The target is Plasmid pRiA4b Orf3-like domain-containing protein, from Gammaproteobacteria.

Target sequence: MYTLFIQLEPLQIEPPVWRRIRVNSDCTLRKLHHFIQAAFGWHSCHLHEFQVGLNRYTPLDPEFADLQDDAQDDRRIKLTKAFKHVDRVRYTYDFGDSWQHVIALEAQEPSNVSGTWCEVLDGAGACPPEDVGGVPGYQDFLQVISQQGSEEAKEALAWAGGHFDPRLFDCRAANAAVQRICNNLWG

Starting nanobody, numbered sequentially along the chain: QVQLQESGGGLVQPGGSLRLSCAASGSISSFKRVGWYRQDPGKGRELVALINRAGSALYAGSVKGRFTISRDNAKNTVYLEMSSLKPEDTAVYYCNAKTPGFSRGSGDFWGQGTQVTVSS

Predicted starting complex, target first:
């Protein structure tokens, strides 16, 4: 079992957005992608990439094959191999929004459990909304919704699902989302 | 509404160079990403190059090392510098832009295209 601390960058995002998960080290980077998406609150509707030292790992999508000619398949590497010589891995979600994360290996524990398993132990900060426009777009979005009573704020909140609190993190909801990933065949 | 207008296409010999321009009717500094696609007659559009808000670029393997995408926020213009052109680069080239989802008039916008023909 690995304990991973996953920090959304840059740290000047207020409040900071991070998740701590415990995961079976025998899972693939593809499966870790789905756990991160569920733990944060995104919908896995964009390309992603892991950077492990000098190596890049990504889904090999036939539509984008020419963009991925120097990358390896993220289904072909497990966490044990990814963290063999490093204690930090980078993860980027959405080329346009460029959500960059540092994944730090905090602990390794013996386990007799095989197969897919993950739980969310702790976290902070709400996930920036899908397609909000990266860090600059998120900062603009937060500025807009803070203008109570304006039509622009009402439209932005409606787009985000009717309400948005940047400080809200619900660990039970995040863990429920992660458990649904444990029970599927993704990755 | 964002409007995109491509220019700079034309007829060029193999090994030649062209510069495509995509002029936007609004500020491109807020665009989530901008890119170039191309389409041969009877085929679907294929991605050529993308550039994001931070200035990072991705290229199709078939054009990597020969094409360069760039943006000029002050001129609200995106460029595609094409060099070492080959007959297989012959296509209609389309500019594409994507805005943040919460912005008024947000969406995925396309130009009308500019023809590039590489022929001896």
């Amino acid at each position: 079992m690995y304990t991973l601390f996953i920090q959304l960058e840059p740290l000047q995002i207020e409040p900071p957005v991070w998740r701590r998960i415990r995961v079976n080290s025998d899972c693939t980077l593809r499966k870790l992608h789905h756990f991160i998406q569920a733990a944060f609150g995104w919908h896995s509707c964009h390309l992603h990439e892991f950077q492990v030292g000098l190596n890049r790992y990504t889904p090999l999508d036939p539509e984008f094959a020419d963009l991925q000619d120097d990358a390896q398949d993220d289904r072909r590497i497990k966490l044990t191999k990814a963290f063999k010589h490093v204690d930090r891995v980078r993860y980027t979600y959405d080329f346009g929004d460029s959500w960059q994360h540092v994944i730090a290996l905090e602990a390794q524990e013996p386990s007799n459990v095989s197969g897919t398993w993950c739980e969310v132990l702790d976290g902070a900060g709400a996930c920036p909304p899908e397609d909000v426009g990266g860090v600059p777009g998120y900062q603009d979005f937060l500025q807009v919704i803070s203008q109570q009573g304006s039509e622009e704020a009402k439209e932005a909140l409606a787009w985000a699902g009717g309400h948005f609190d940047p400080r809200l993190f619900d660990c039970r909801a995040a863990n429920a989302a992660v458990q649904r990933i444990c029970n599927n065949l993704w990755g | 509404q964002v409007q995109l207008q491509e220019s700079g296409g034309g007829l060029v010999q193999p090994g030649g160079s062209l510069r495509l321009s995509c002029a936007a009717s609004g500020s491109i500094s807020s665009f989530k990403r901008v890119g170039w696609y191309r389409q041969d007659p009877g085929k679907g559009r294929e991605l050529v190059a993308l550039i994001n808000r931070a200035g990072s670029a991705l290229y199709a393997g078939s054009v990597k090392g020969r094409f360069t995408i760039s943006r000029d926020n002050a001129k609200n213009t995106v460029y595609l510098e094409m060099s070492s052109l080959k007959p297989e680069d012959t296509a209609v080239y389309y500019c594409n832009a994507k805005t943040p989802g919460f912005s008024r008039g947000s969406g995925d916008f396309w130009g009308q295209g500019t023809q590039v023909t590489v022929s001896s």

All structures and outcomes here are computed predictions, and none has been checked by experiment.

What does K32R do to the starting design? The binder's K32, in CDR1, forms salt bridges with target D94, D97 and D131 and rests against G96 and D97.

Prediction: The edit is expected to help, and this candidate becomes the parent for further edits. R32 keeps the salt bridges and now lies against target D131 and G133, while binder P100 loses its contact with G133. Arginine's broad charged tip probably suits this cluster of aspartates better than lysine's single amine.

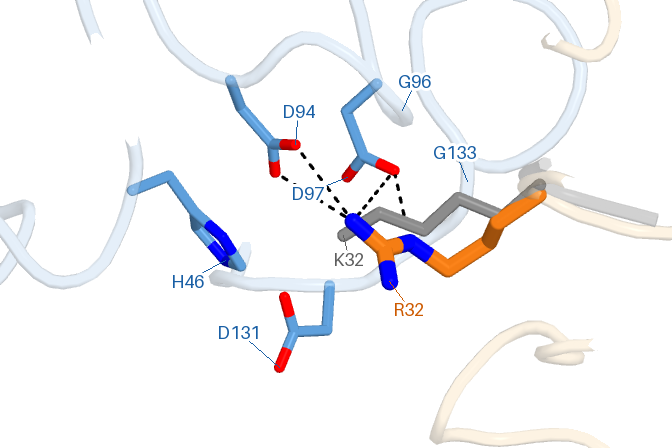
K32R near target D94, D97 and D131, with the old side chain gray, the new one orange and target residues blue. The close-ups each come from a single predicted structure, whose polar contacts are dashed; the text goes by what most predictions agree on, which may be fewer bonds.

How does R53D fare? In CDR2, R53 lies against target P136 and forms a salt bridge with D140.

Prediction: It is expected to hurt badly, so the parent stays. No reliable binding arrangement emerges. A negative charge facing this acidic surface probably turns attraction into repulsion.

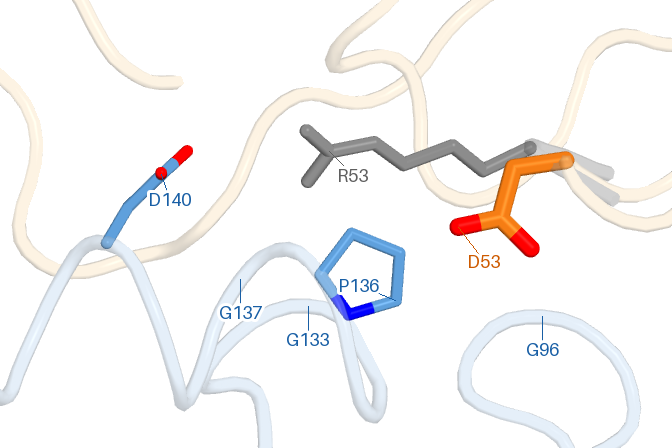
R53D beside target P136 and D140.

What happens with L50I + Y59M + G101F + R104W? In CDR2, L50 contacts target F95, and Y59 grazes D66 and L67. In CDR3, the G101 backbone hydrogen-bonds to target D131 and W159, and R104 pairs with E155.

Prediction: The set is predicted to diminish binding sharply and is dropped. The complex becomes uncertain. Crowding at the glycine and the lost positive charge are plausible causes, but neither is isolated.

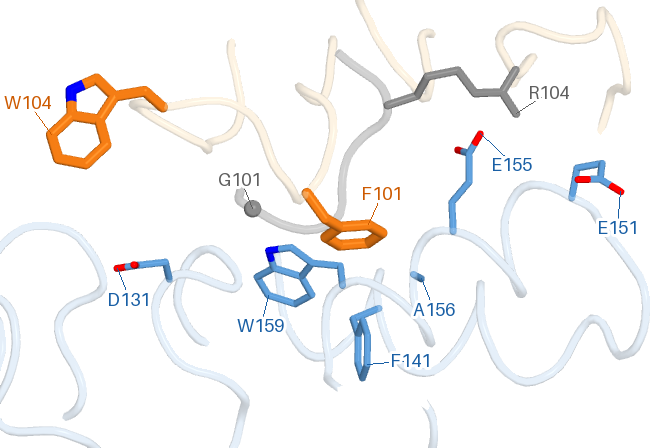
G101F and R104W near target D131, E155 and W159.

What about R53N, a neutral replacement for the arginine that touches target P136 and D140?

Prediction: This is expected to hurt, though less than aspartate, and the parent stands. N53 hydrogen-bonds to the target's G133 backbone but gives up both old contacts. Binder R32 settles against target D97, while binder G61 loses a backbone hydrogen bond to D66. The comparison suggests that position 53 prefers positive to neutral, and neutral to negative.

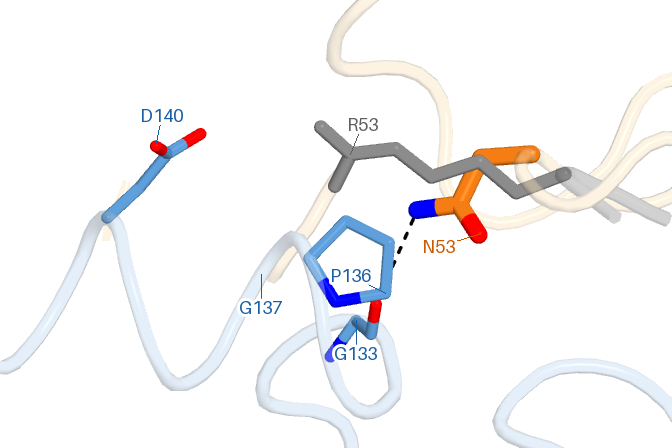
R53N near target G133, P136 and D140.

Where does S56V + L58W + P100L + R104L lead? In CDR2, S56 brushes target F95 and L58 sits against it. In CDR3, P100 lightly touches target D131 and V132, and R104 pairs with E155.

Prediction: Binding is predicted to diminish greatly, and the set is discarded. With no dependable complex, the cause is open. Tryptophan may crowd F95, and leucine cannot replace the salt bridge to E155.

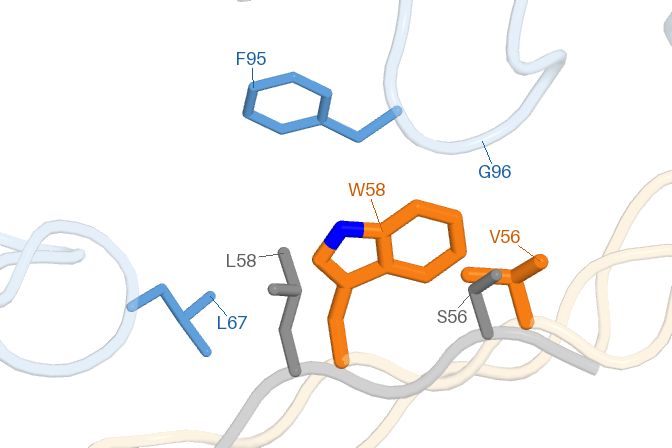
L58W and S56V near target L67 and F95.

What comes of R33Q + N52P + Y59D + G101D? R33, in CDR1, grazes target G96. N52, in CDR2, contacts F95 and G96 and hydrogen-bonds to the F95 backbone. Y59 brushes D66 and L67, and G101 bonds to D131 and W159.

Prediction: Together they are expected to hurt severely, leaving the parent in place. The binder finds no convincing placement. Proline lacks asparagine's hydrogen-bonding side chain, and the new aspartates face acidic target residues, so any of these could contribute.

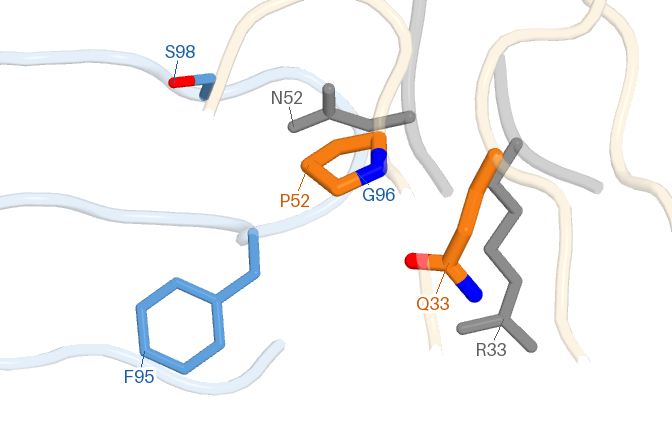
N52P and R33Q near target F95, G96 and S98.

What does S56E do, at a serine that only brushes target F95?

Prediction: It is expected to make little difference and is not kept. E56 hydrogen-bonds to target S98 and Q100. Those bonds may simply repay the cost of drawing glutamate away from water.

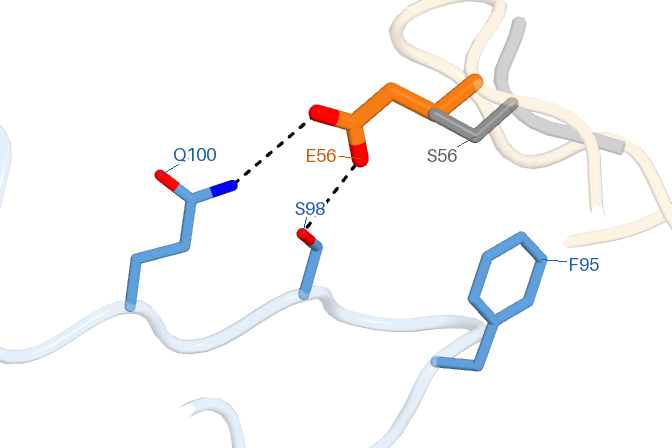
S56E near target F95, S98 and Q100.

How does CDR2 respond to I51D + R53Y + A57K + Y59W? I51 and A57 skim target F95, R53 engages P136 and D140, and Y59 skims D66 and L67.

Prediction: The combination is predicted to diminish binding and is set aside. Y53 contacts target D97 and G133 and forms a backbone hydrogen bond with G96. D51 and K57 make no lasting contact, and W59 grazes L67. Binder R33 and S62 pick up target G96 and D66, but R32 trades its bridges to D94 and D97 for one to D140. Disturbing that charge network may outweigh the gains.

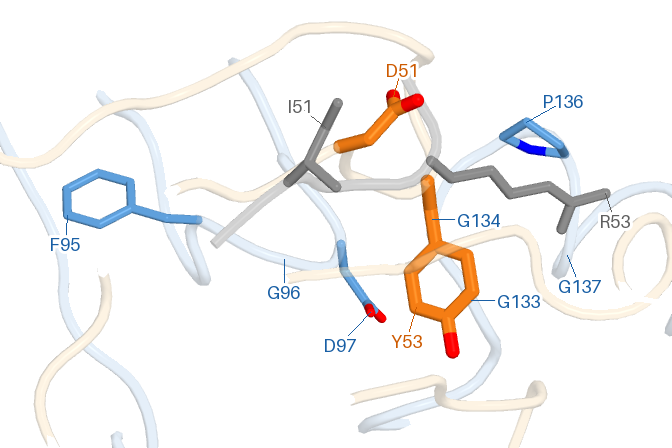
R53Y and I51D near target F95, G96, D97 and G133.

What follows from F102P? This CDR3 phenylalanine nestles among target V132, D140, F141, A156 and W159.

Prediction: The edit is expected to hurt, and the parent remains. P102 reaches only V132 and W159, and binder R104 loses its bridge to E155. Binder R32 and R53 gain contacts with target D97 and G133, but these apparently cannot offset an underfilled, largely hydrophobic pocket.

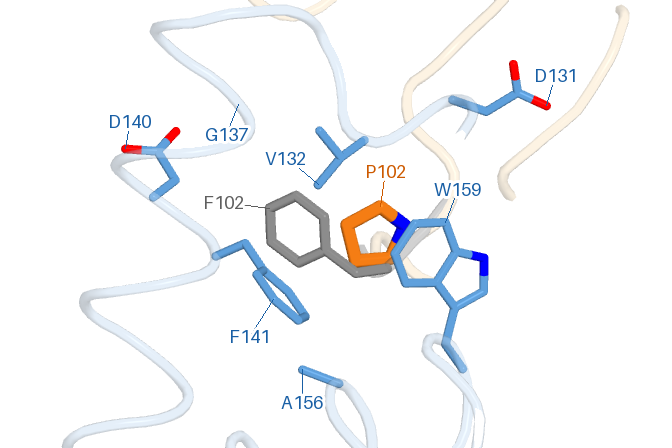
F102P among target V132, F141, A156 and W159.

What is the effect of A54Y, at a CDR2 alanine with no lasting target contact?

Prediction: It is predicted to boost binding, making this the new parent. Y54 lies against target S98 and P136 and hydrogen-bonds to the backbones of D97 and V135. Binder R53 exchanges its D140 bridge for a hydrogen bond to the G133 backbone, and P100 regains G133. Tyrosine likely helps by spanning two target loops that alanine cannot reach.

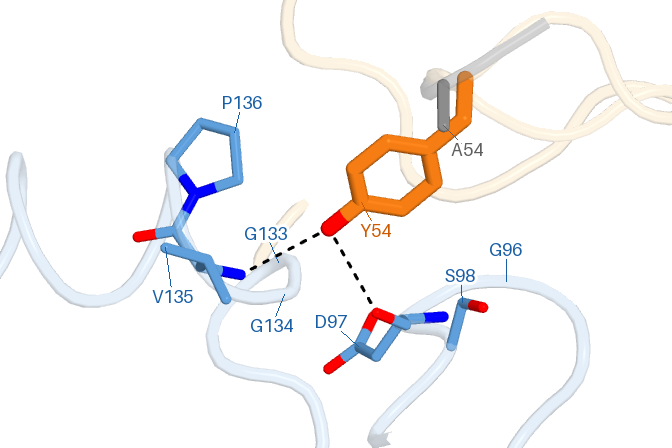
A54Y near target D97, S98, V135 and P136.

How does R32K + S56G + F102S + R104P compare with this parent? R32 pairs with the target's aspartate cluster, S56 brushes F95, F102 fills the pocket by W159, and R104 pairs with E155.

Prediction: A steep loss of binding is predicted, so the set is dropped. No trustworthy complex forms. Several anchors change at once, and serine probably leaves the pocket largely empty.

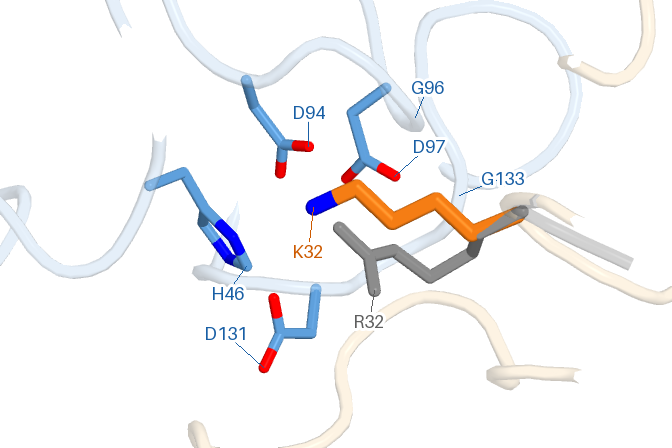
R32K near target D94, D97 and D131, with the candidate overlaid on the parent's pose.

What about F102L alone? The parent's ring touches target V132, G137, D140, F141, A156 and W159.

Prediction: It is expected to hurt greatly and is not carried forward. The binder's placement becomes uncertain. Hydrophobicity alone seems insufficient, as the pocket may need a flat aromatic ring. The contacts do not explain why leucine fares so badly when proline, in an earlier parent, stays docked.

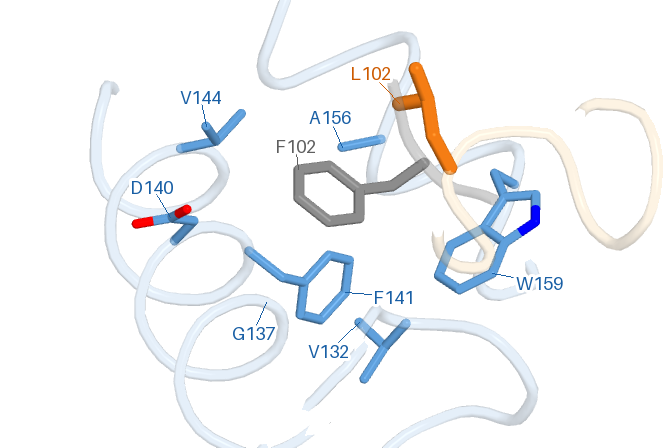
F102L near target V132, F141 and W159, with the candidate overlaid on the parent's pose.

What results from F31L + R32K + G55D + S56I? F31 in CDR1 and G55 in CDR2 have no lasting target contact, R32 bridges the target's aspartates, and S56 grazes F95.

Prediction: These edits are predicted to diminish binding strongly, and the parent holds. K32 keeps the salt bridges but shifts from target D131 and G133 toward G96, and binder Y54 loses its hydrogen bond to D97. L31 and D55 make no stable contact, while I56 skims F95 and S98. Such modest changes hardly explain the loss, so altered loop shapes may contribute.

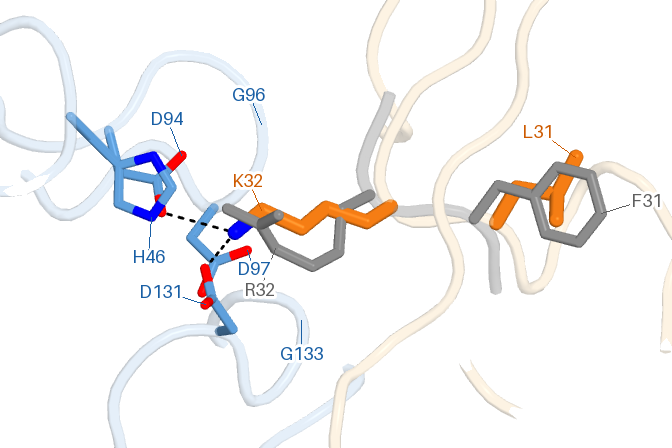
R32K and F31L, with target D94, D97 and D131.

What does R53E do, now that R53 touches target P136 and hydrogen-bonds to the G133 backbone?

Prediction: It is expected to hurt severely and is left out. No reliable complex appears. Even without the D140 bridge, this position seems to reject negative charge, probably because the surrounding target surface is acidic.

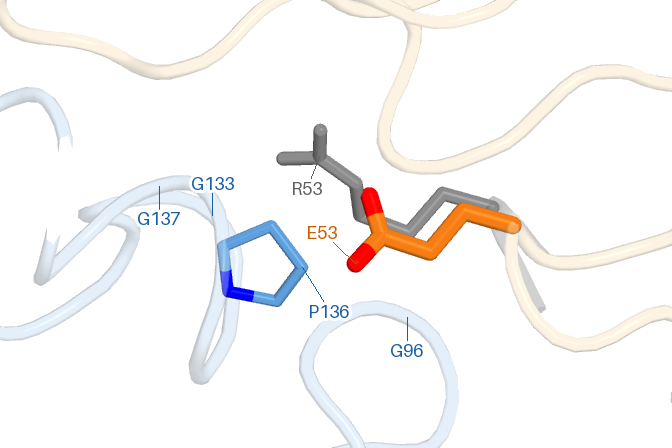
R53E near target G133 and P136.

How about R32P + L50A + R53K + L58P? R32 binds the target's aspartate cluster, R53 meets G133 and P136, both leucines touch F95, and L58 also reaches L67.

Prediction: Predicted binding diminishes drastically, so the parent is retained. The binder has no credible placement. Removing the charge at 32 and the hydrophobic cover over F95 could each be costly, and R53K cannot be judged separately.

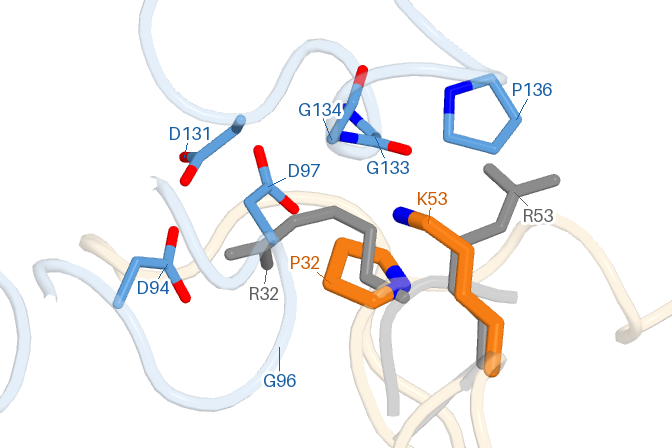
R32P and R53K near target D94, D97, D131 and P136, with the candidate overlaid on the parent's pose.

What happens with R33E + S56E + A57T + S103V? R33 grazes target G96, S56 and A57 brush F95, and S103 in CDR3 has no lasting contact.

Prediction: The set is expected to help and becomes the parent. E33 and E56 both lie against target F95, and E56 hydrogen-bonds to S98. T57 still only brushes F95, and V103 makes no stable contact. Fuller enclosure of F95 may explain the gain, but no single edit earns the credit, and S56E alone made little difference in an earlier parent.

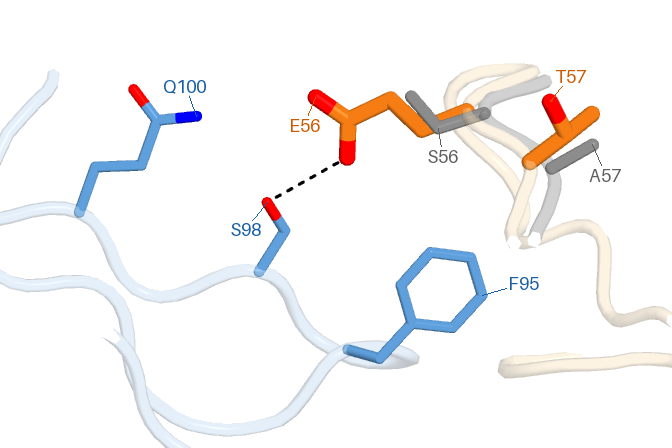
S56E and A57T near target F95, S98 and Q100.

What does S106A do, at a CDR3 serine without lasting target contact?

Prediction: Binding is expected to stay about the same, and the edit is not kept. A106 also stays clear of the target, which probably explains the indifference.

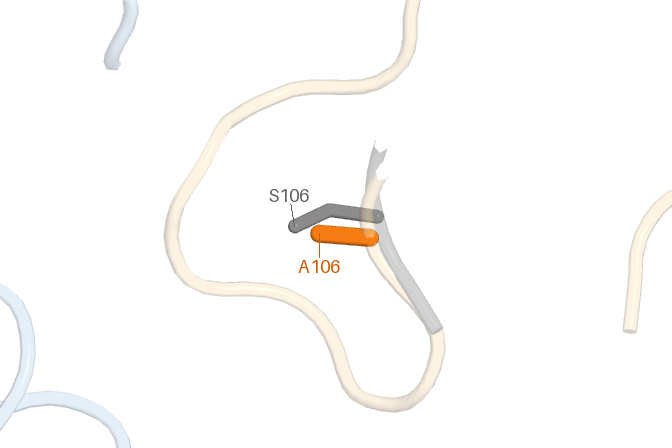
S106A, with no target residue close enough to draw.

The best design carries K32R + R33E + A54Y + S56E + A57T + S103V. It has a confidently modelled interface and is predicted to bind far better than the start.

Final sequence: QVQLQESGGGLVQPGGSLRLSCAASGSISSFREVGWYRQDPGKGRELVALINRYGETLYAGSVKGRFTISRDNAKNTVYLEMSSLKPEDTAVYYCNAKTPGFVRGSGDFWGQGTQVTVSS

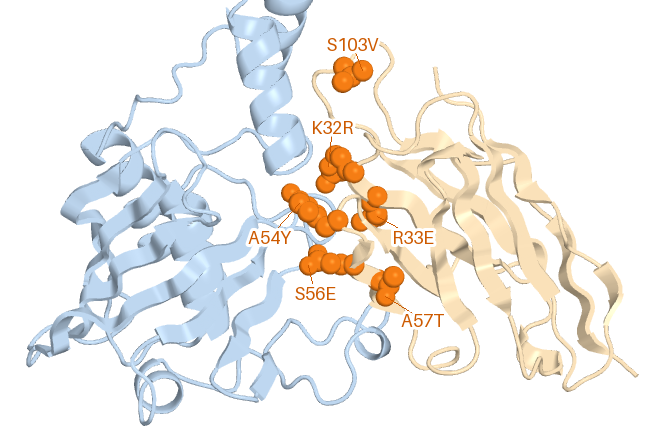
The whole final complex, with the target pale blue, the binder pale orange and side chains that differ from the start as orange spheres.

For this target, the predictions favor positive charge facing its acidic surface and close fits around its hydrophobic patches. They favor arginine at binder position 32 for target D94, D97 and D131, arginine at 53 beside G133 and P136, tyrosine at 54 between D97 and V135, and phenylalanine at 102 in the pocket by F141 and W159.

The favored design also surrounds target F95 with E33, L50, N52, E56 and L58, keeps G101 for backbone hydrogen bonds, and keeps R104 for target E155. Its framework L47, G61 and K64 meet the target stretch from F64 to D69. These roles are less certain, since none is shown to matter by a single edit. The predictions argue against acidic residues or asparagine at 53, against leucine or proline at 102, and against replacing several anchors at once.